Side-chain swaps in a minibinder against a cold-shock domain protein

The target is a cold-shock DNA-binding domain protein from Anaerococcus.

Target sequence: MKMEGKVKFFDNKKGFGFIESESGDYFFHYSEIISDKVYKTIENGARVEFDVKDFGRGDTAFNVKKRS

Starting binder sequence: SEYDYPNRVIIRRYKRTGEMFLYFGGRRIHLRSPRDYARFLRSFGAEERKALRFAEIIMEFMVEDNVTEVYYPSMKGESLERFKEIMKEIVDR

The two are predicted to dock like this:
């Protein structure tokens, strides 16, 4: 399920953060960030689109992609 | 209800009292300390030391950044196994 949200916080050292969306906040790990860069990071407040695996059943964000 | 999904994990922090609760499969677990969250994680096969450290990191983060309700990875199948690897990465960094 494709969703939109905003990065509430991302901890560069620990490599996790939360995405704020209309349906709630979602935990995500840096490995789910879609980026061409070696170090996958994303700034606080960035608008993102993301998928929720097993929608309605389970619950991390994946395929997290920054939007303009 | 989103609290009723059998494998969904939600952690909620109540600002007025400072209490944290974990909701899973219709159950509500009072998280009085990181040990309570770690005990939950261990019931799904997480190592004790990693689970405790991860719980400390997550609960401290929720307080410091005023996070009140978050959906976490499912405690089932491939999602559970991936989440256990993610916990180790977070603890080890």
């Amino acid at each position: 399920m494709k969703m939109e949200g905003k990065v509430k916080f991302f901890d560069n050292k620990k490599g996790f953060g939360f995405i704020e969306s209309e349906s709630g906040d979602y935990f995500f790990h840096y490995s789910e960030i879609i980026s061409d860069k070696v170090y996958k990071t994303i700034e606080n407040g960035a608008r993102v689109e993301f998928d929720v695996k097993d929608f309605g059943r389970g619950d991390t964000a994946f395929n997290v992609k920054k939007r303009s | 209800s989103e609290y009723d999904y059998p494998n969904r994990v939600i952690i909620r922090r109540y600002k007025r009292t400072g209490e944290m609760f974990l909701y899973f499969g219709g159950r509500r677990i009072h998280l009085r300390s990181p040990r309570d969250y770690a005990r939950f994680l261990r019931s799904f096969g997480a190592e004790e030391r990693k689970a405790l450290r991860f719980a400390e990191i997550i609960m401290e983060f929720m307080v410091e950044d005023n996070v009140t309700e978050v959906y976490y990875p499912s405690m089932k199948g491939e999602s559970l196994e991936r989440f256990k690897e993610i916990m180790k990465e977070i603890v080890d960094r």

Every structure and outcome here comes from prediction, and nothing has been measured.

1. What happens when the binder takes the swaps Y71L and R82S? Y71, on strand 4, pairs with the backbone of target D25 and F27, hydrogen-bonds to target S23 and rests on G24 and Y26, while the binder's R82, on helix 3, hydrogen-bonds to target S31. The variant ranks lower than the start, which remains the current lead. It cannot be placed reliably on the target, and either swap could be responsible.

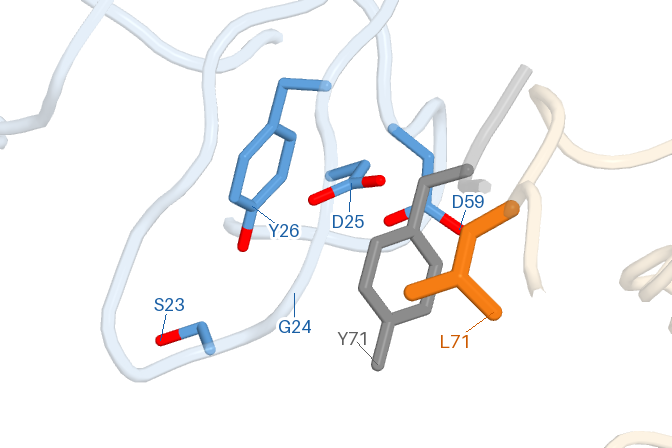
Y71L beside target S23, G24, D25 and Y26, with the old side chain gray, the new one orange and target residues blue. The close-ups each come from a single predicted structure, whose polar contacts are dashed; the text follows the consensus of the predictions, so the two can differ.

2. How does helix 3 respond to R82M and F83V, which replace the partner of target S31 and a ring that touches target F27? The calculation disfavors the pair. No dependable complex emerges, so the cost of losing the polar group cannot be separated from that of losing the ring.

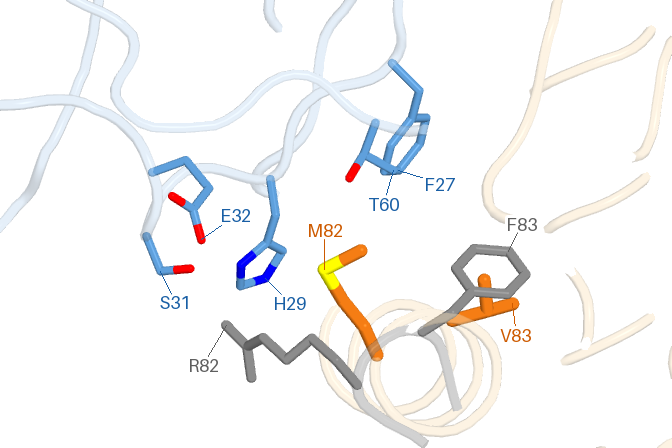
R82M and F83V near target F27, H29 and S31.

3. Does S74T matter, at a loop position that only grazes target G58 and D59? It ranks lower, and the binder's placement becomes uncertain. The serine's faint contacts do not explain this result.

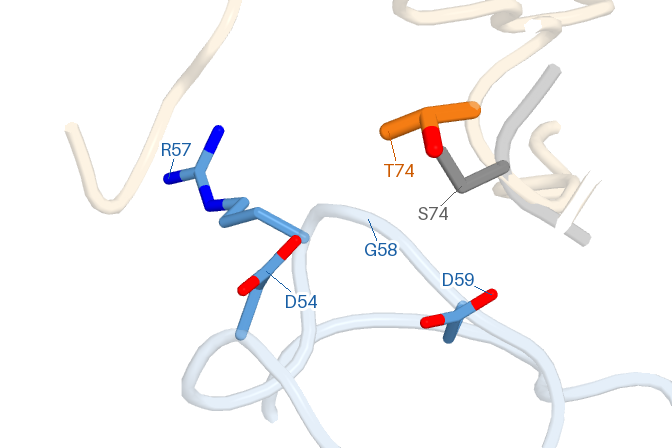
S74T with target R57, G58 and D59.

4. What about F61L with I90M? F61, on helix 2, lies against target F9 and F16, and I90, on helix 3, meets target F16, F27 and H29. This step ranks below the current lead and yields no trustworthy pose. Both replacements are hydrophobic, so an altered shape at either site may be the cause.

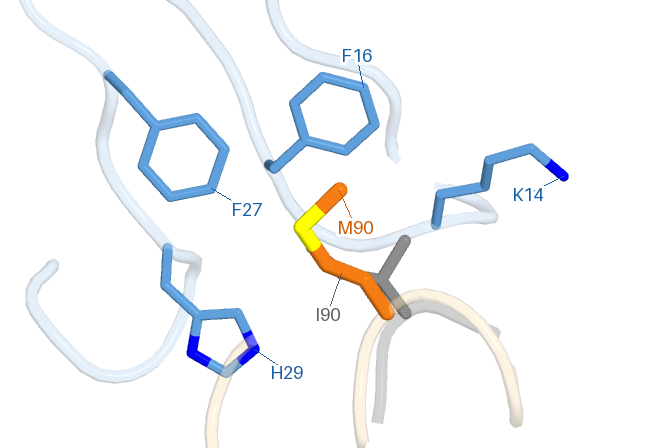
I90M among target K14, F16, F27 and H29.

5. How do the loop swaps V67Y and P73L fare, when the valine touches target F18 and the proline sits against target F27 and T60? Together they are disfavored, and the prediction settles on no clear arrangement. Losing proline may loosen its loop, or tyrosine may be too bulky.

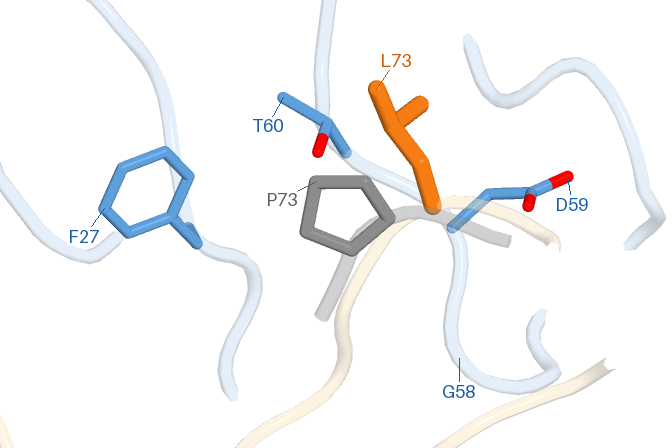
P73L next to target F27 and T60.

6. What follows from I57H and S74K? I57, on helix 2, leans on target K14 and F16, while the binder's S74 skims target G58 and D59. The variant ranks lower, leaving the start as the current lead. Its contacts cannot be read with confidence, though histidine might suit that nonpolar contact poorly, and position 74 has already proved sensitive alone.

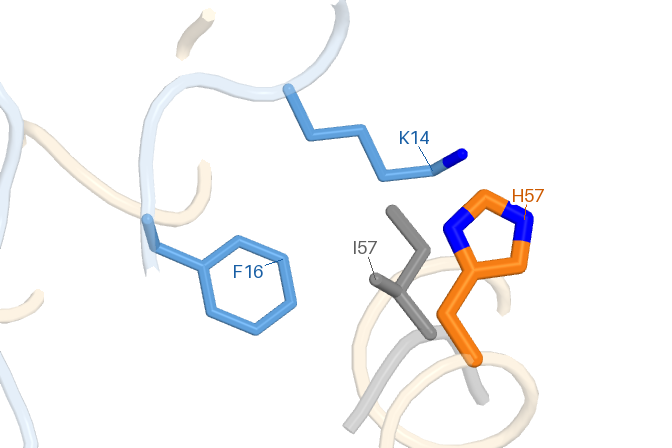
I57H near target K14 and F16, with the variant laid onto the earlier design's pose.

7. What does F61R do in place of the ring that meets target F9 and F16? It ranks far higher and becomes the current lead. R61 keeps both contacts and forms a salt bridge with target D11. Elsewhere, binder M62 reaches target F18, while binder Y71 loses its bond to target S23 and R93 loses some contact with target N12 and K13. A polar side chain plausibly suits this border between aromatic rings and an acid better than phenylalanine does.

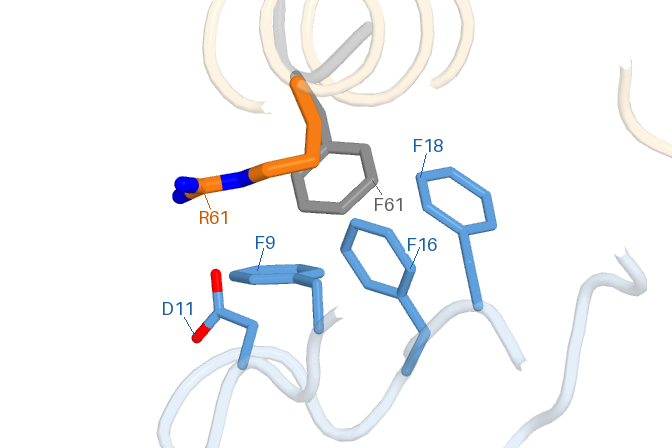
F61R with target F9, D11, F16 and F18.

8. How does arginine fare in Y72R, replacing a loop tyrosine that lies on target F18 and F27? The calculation strongly disfavors it and offers no reliable pose. The likely problem is exchanging a ring for a charge within the target's aromatic patch, where shedding water is costly.

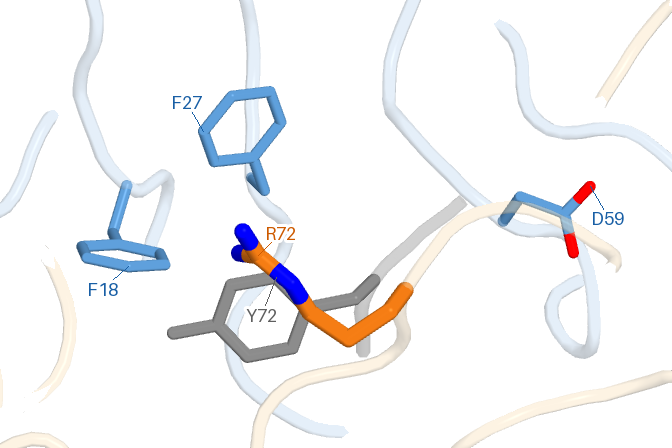
Y72R beside target F18, F27 and D59.

9. What is the effect of Y5T, which shortens a loop residue touching target G56? The ranking is about the same, so the current lead keeps Y5. The threonine only brushes target R57, while binder V67 gains contact with target K8 and Y71 regains its bond to target S23. This ring appears dispensable.

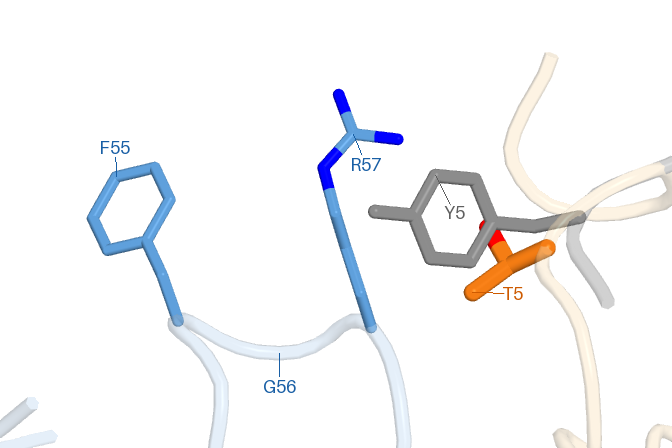
Y5T near target F55, G56 and R57.

10. Does E69N change anything by neutralizing a strand 4 residue that scarcely reaches target D25? It ranks roughly level with the current lead and is not kept. N69 pairs with the backbone of target D25, and binder N66 and V67 engage target K8, but binder R8 loses a hydrogen bond to target R57. These shifts may offset one another.

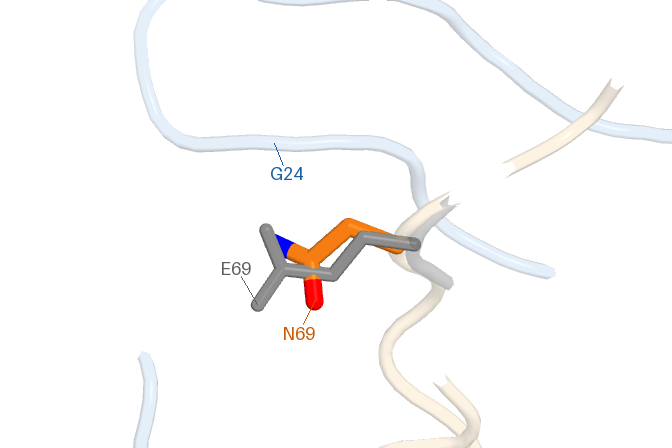
E69N alongside target G24.

11. What if R61T shortens the arginine that touches target F9 and F16 and bridges to D11? The ranking hardly moves, and R61 stays. T61 contacts target F9, F16 and F18 without a salt bridge, while binder M62 leaves target F18. The gain in step 7 therefore probably owes more to replacing the bulky ring with a polar residue than to charge pairing.

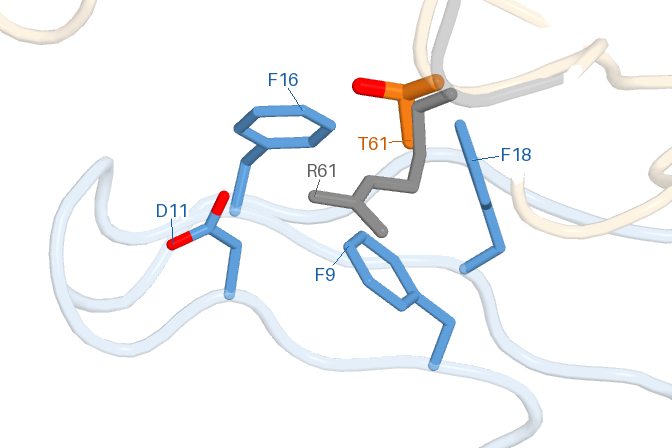
R61T with target F9, D11, F16 and F18.

12. How does F83L compare, removing a helix 3 ring from target F27? It comes out about even and is not carried forward. L83 makes no consistent target contact, and binder R8 lets go of target G56 and R57. Direct contact from position 83 seems to contribute little.

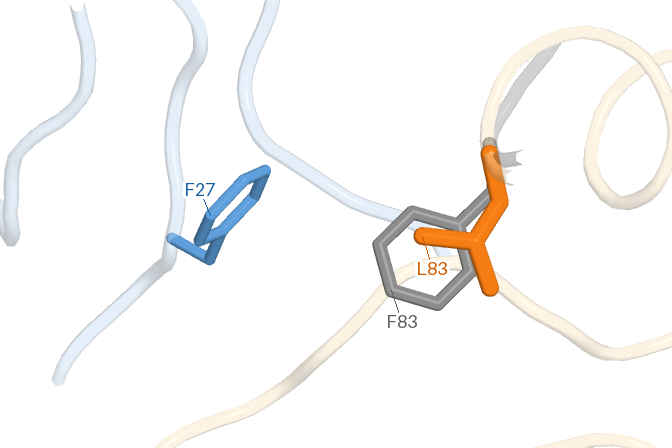
F83L and target F27.

13. Where does V70E rank, given that this strand 4 valine nestles against target F18, D25, Y26 and F27? It falls far below the current lead, with no credible placement on the target. A carboxylate here would probably be buried among rings and repelled by target D25.

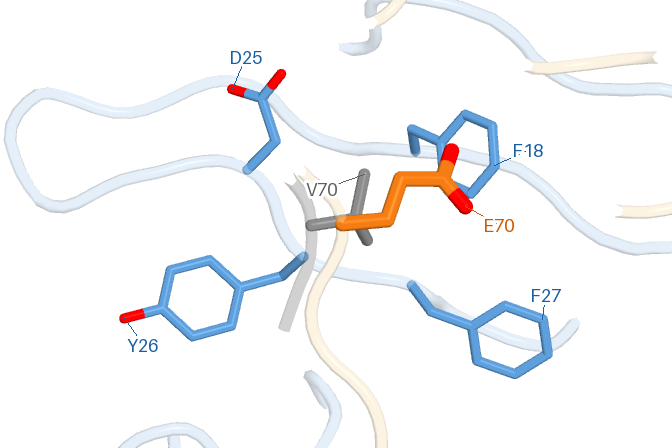
V70E among target F18, D25, Y26 and F27, with the variant laid onto the earlier design's pose.

14. What comes of D65N with Y72F? D65, on helix 2, touches target F9, and Y72 lies on target F18 and F27. The calculation favors this pair, and both swaps enter the current lead. N65 still meets target F9, and F72 retains only target F27. Binder I90 and V91 gain backbone hydrogen bonds to target K14, and Y71 bonds to target S23 again. Dropping a charge or a hydroxyl near aromatic rings may help, but neither swap is tested alone.

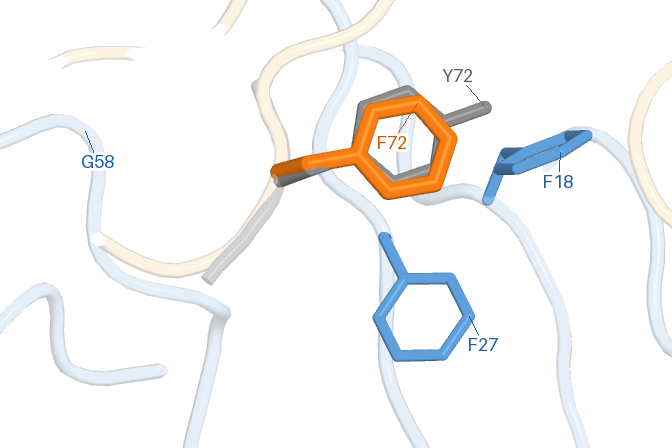
Y72F beside target F18, F27 and G58.

15. How do N65S and V91R perform, when the asparagine touches target F9 and the helix 3 valine bonds through its backbone to target K14? They rank far lower. S65 keeps its contact, but R91 only grazes target K13 and K14, and binder I90 loses its bond to target K14 and its packing against F27 and H29. Repulsion from the lysines may displace the helix end, although a role for N65S cannot be excluded.

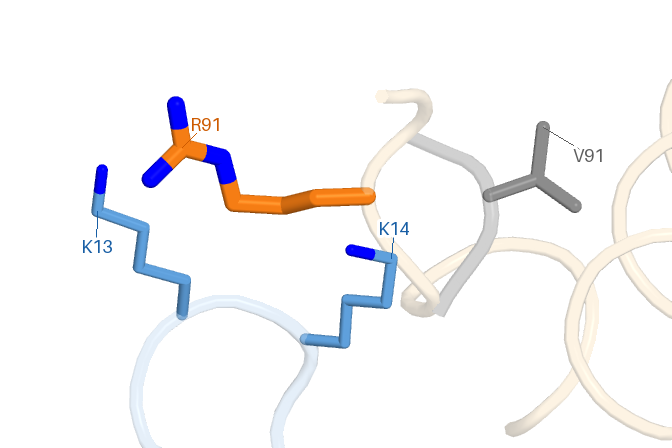
V91R near target K13 and K14.

16. What does R8M do in a loop that rests on target R57 and G58? The ranking is essentially unchanged, and the current lead stands. M8 makes only glancing contact with target F55, and binder I57 parts from target K14. The arginine's contacts seem to carry little weight.

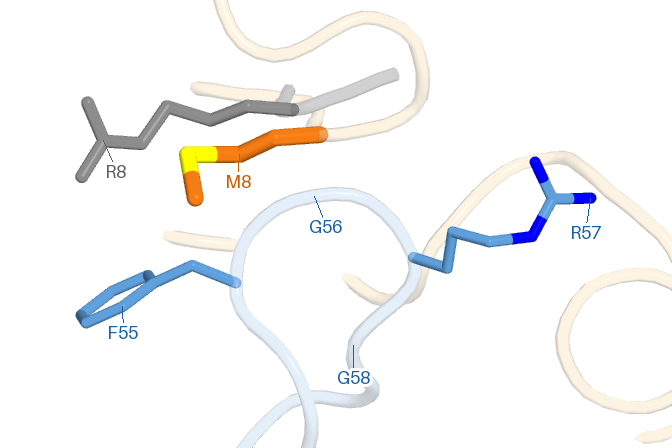
R8M with target F55, G56, R57 and G58.

17. Do I57L and V67M shift the balance, with the isoleucine on target K14 and F16 and the valine on target F18? The calculation has no clear preference, so neither is kept. L57 holds only target K14, while M67 spans target K8, F18 and D25. Binder F72 gains target F18, but binder Y5, M62 and V70 each give up contact. Packing appears to be redistributed with no net benefit.

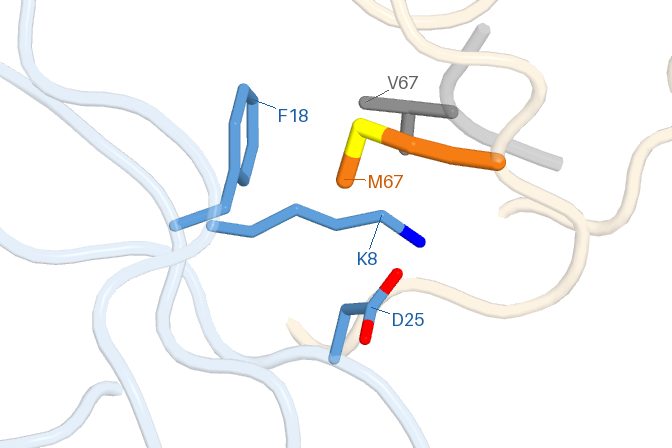
V67M beside target K8, F18 and D25.

18. What happens when E69K reverses the charge of the strand 4 residue that just reaches target D25? The variant ranks higher and becomes the current lead. K69 hydrogen-bonds to the backbone of target S23 and pairs with that of D25, while binder Y71 settles against target S23 and G24. Since asparagine makes the same backbone pairing without a gain, the benefit may come from the added contacts or from a positive charge near target D25.

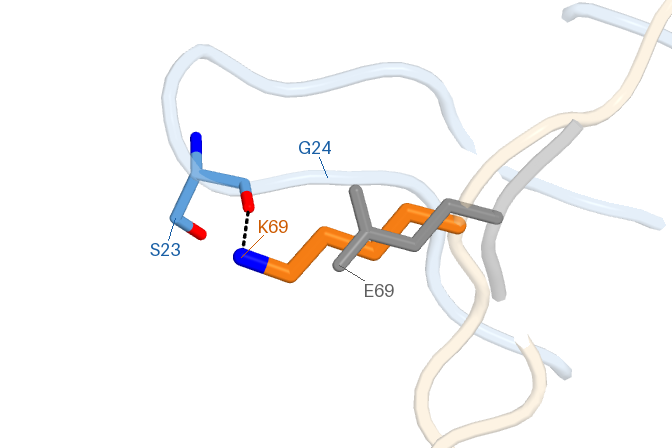
E69K next to target S23 and G24.

The best design overall carries F61R, D65N, E69K and Y72F. It ranks far higher than the start, and its interface is predicted with confidence.

Final binder sequence: SEYDYPNRVIIRRYKRTGEMFLYFGGRRIHLRSPRDYARFLRSFGAEERKALRFAEIIMERMVENNVTKVYFPSMKGESLERFKEIMKEIVDR

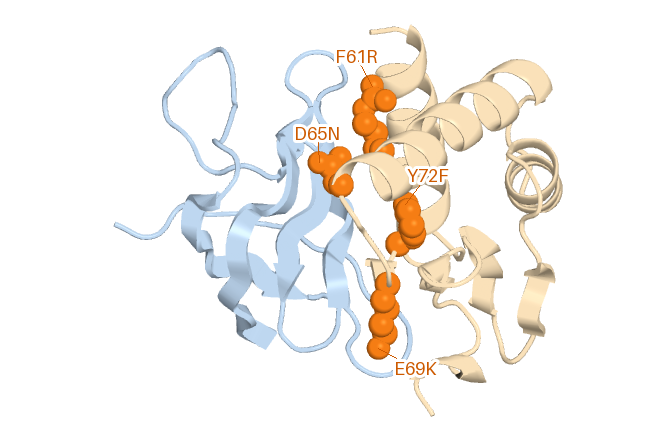
The whole final complex, with the target pale blue, the binder pale orange and the side chains that differ from the start as orange spheres.

The predictions favor a binder that covers the target's aromatic patch of F9, F16, F18 and F27 and pairs a strand with the backbone of target D25 and F27. On the binder, that means a compact hydrophobic residue at 70 and an aromatic ring at 72, with Y71 supplying strand pairing and lysine preferred over glutamate at 69. Binder I58, I86 and I90 add nonpolar packing in the model, and the end of helix 3 offers its backbone to target K14. At the edge of the patch, binder position 61 does better with arginine or threonine than with phenylalanine, and N65 is favored in combination with F72. Binder positions 5, 8 and 83 tolerate the single swaps tried.

The calculation most clearly disfavors an acid at binder position 70 and arginine at 72. It also strongly disfavors arginine at 91, beside the target's lysines, when that comes with N65S. Serine is the safer choice at 74, and Y71, P73, R82 and I90 are reasonable to preserve, though the evidence for those four comes only from paired swaps.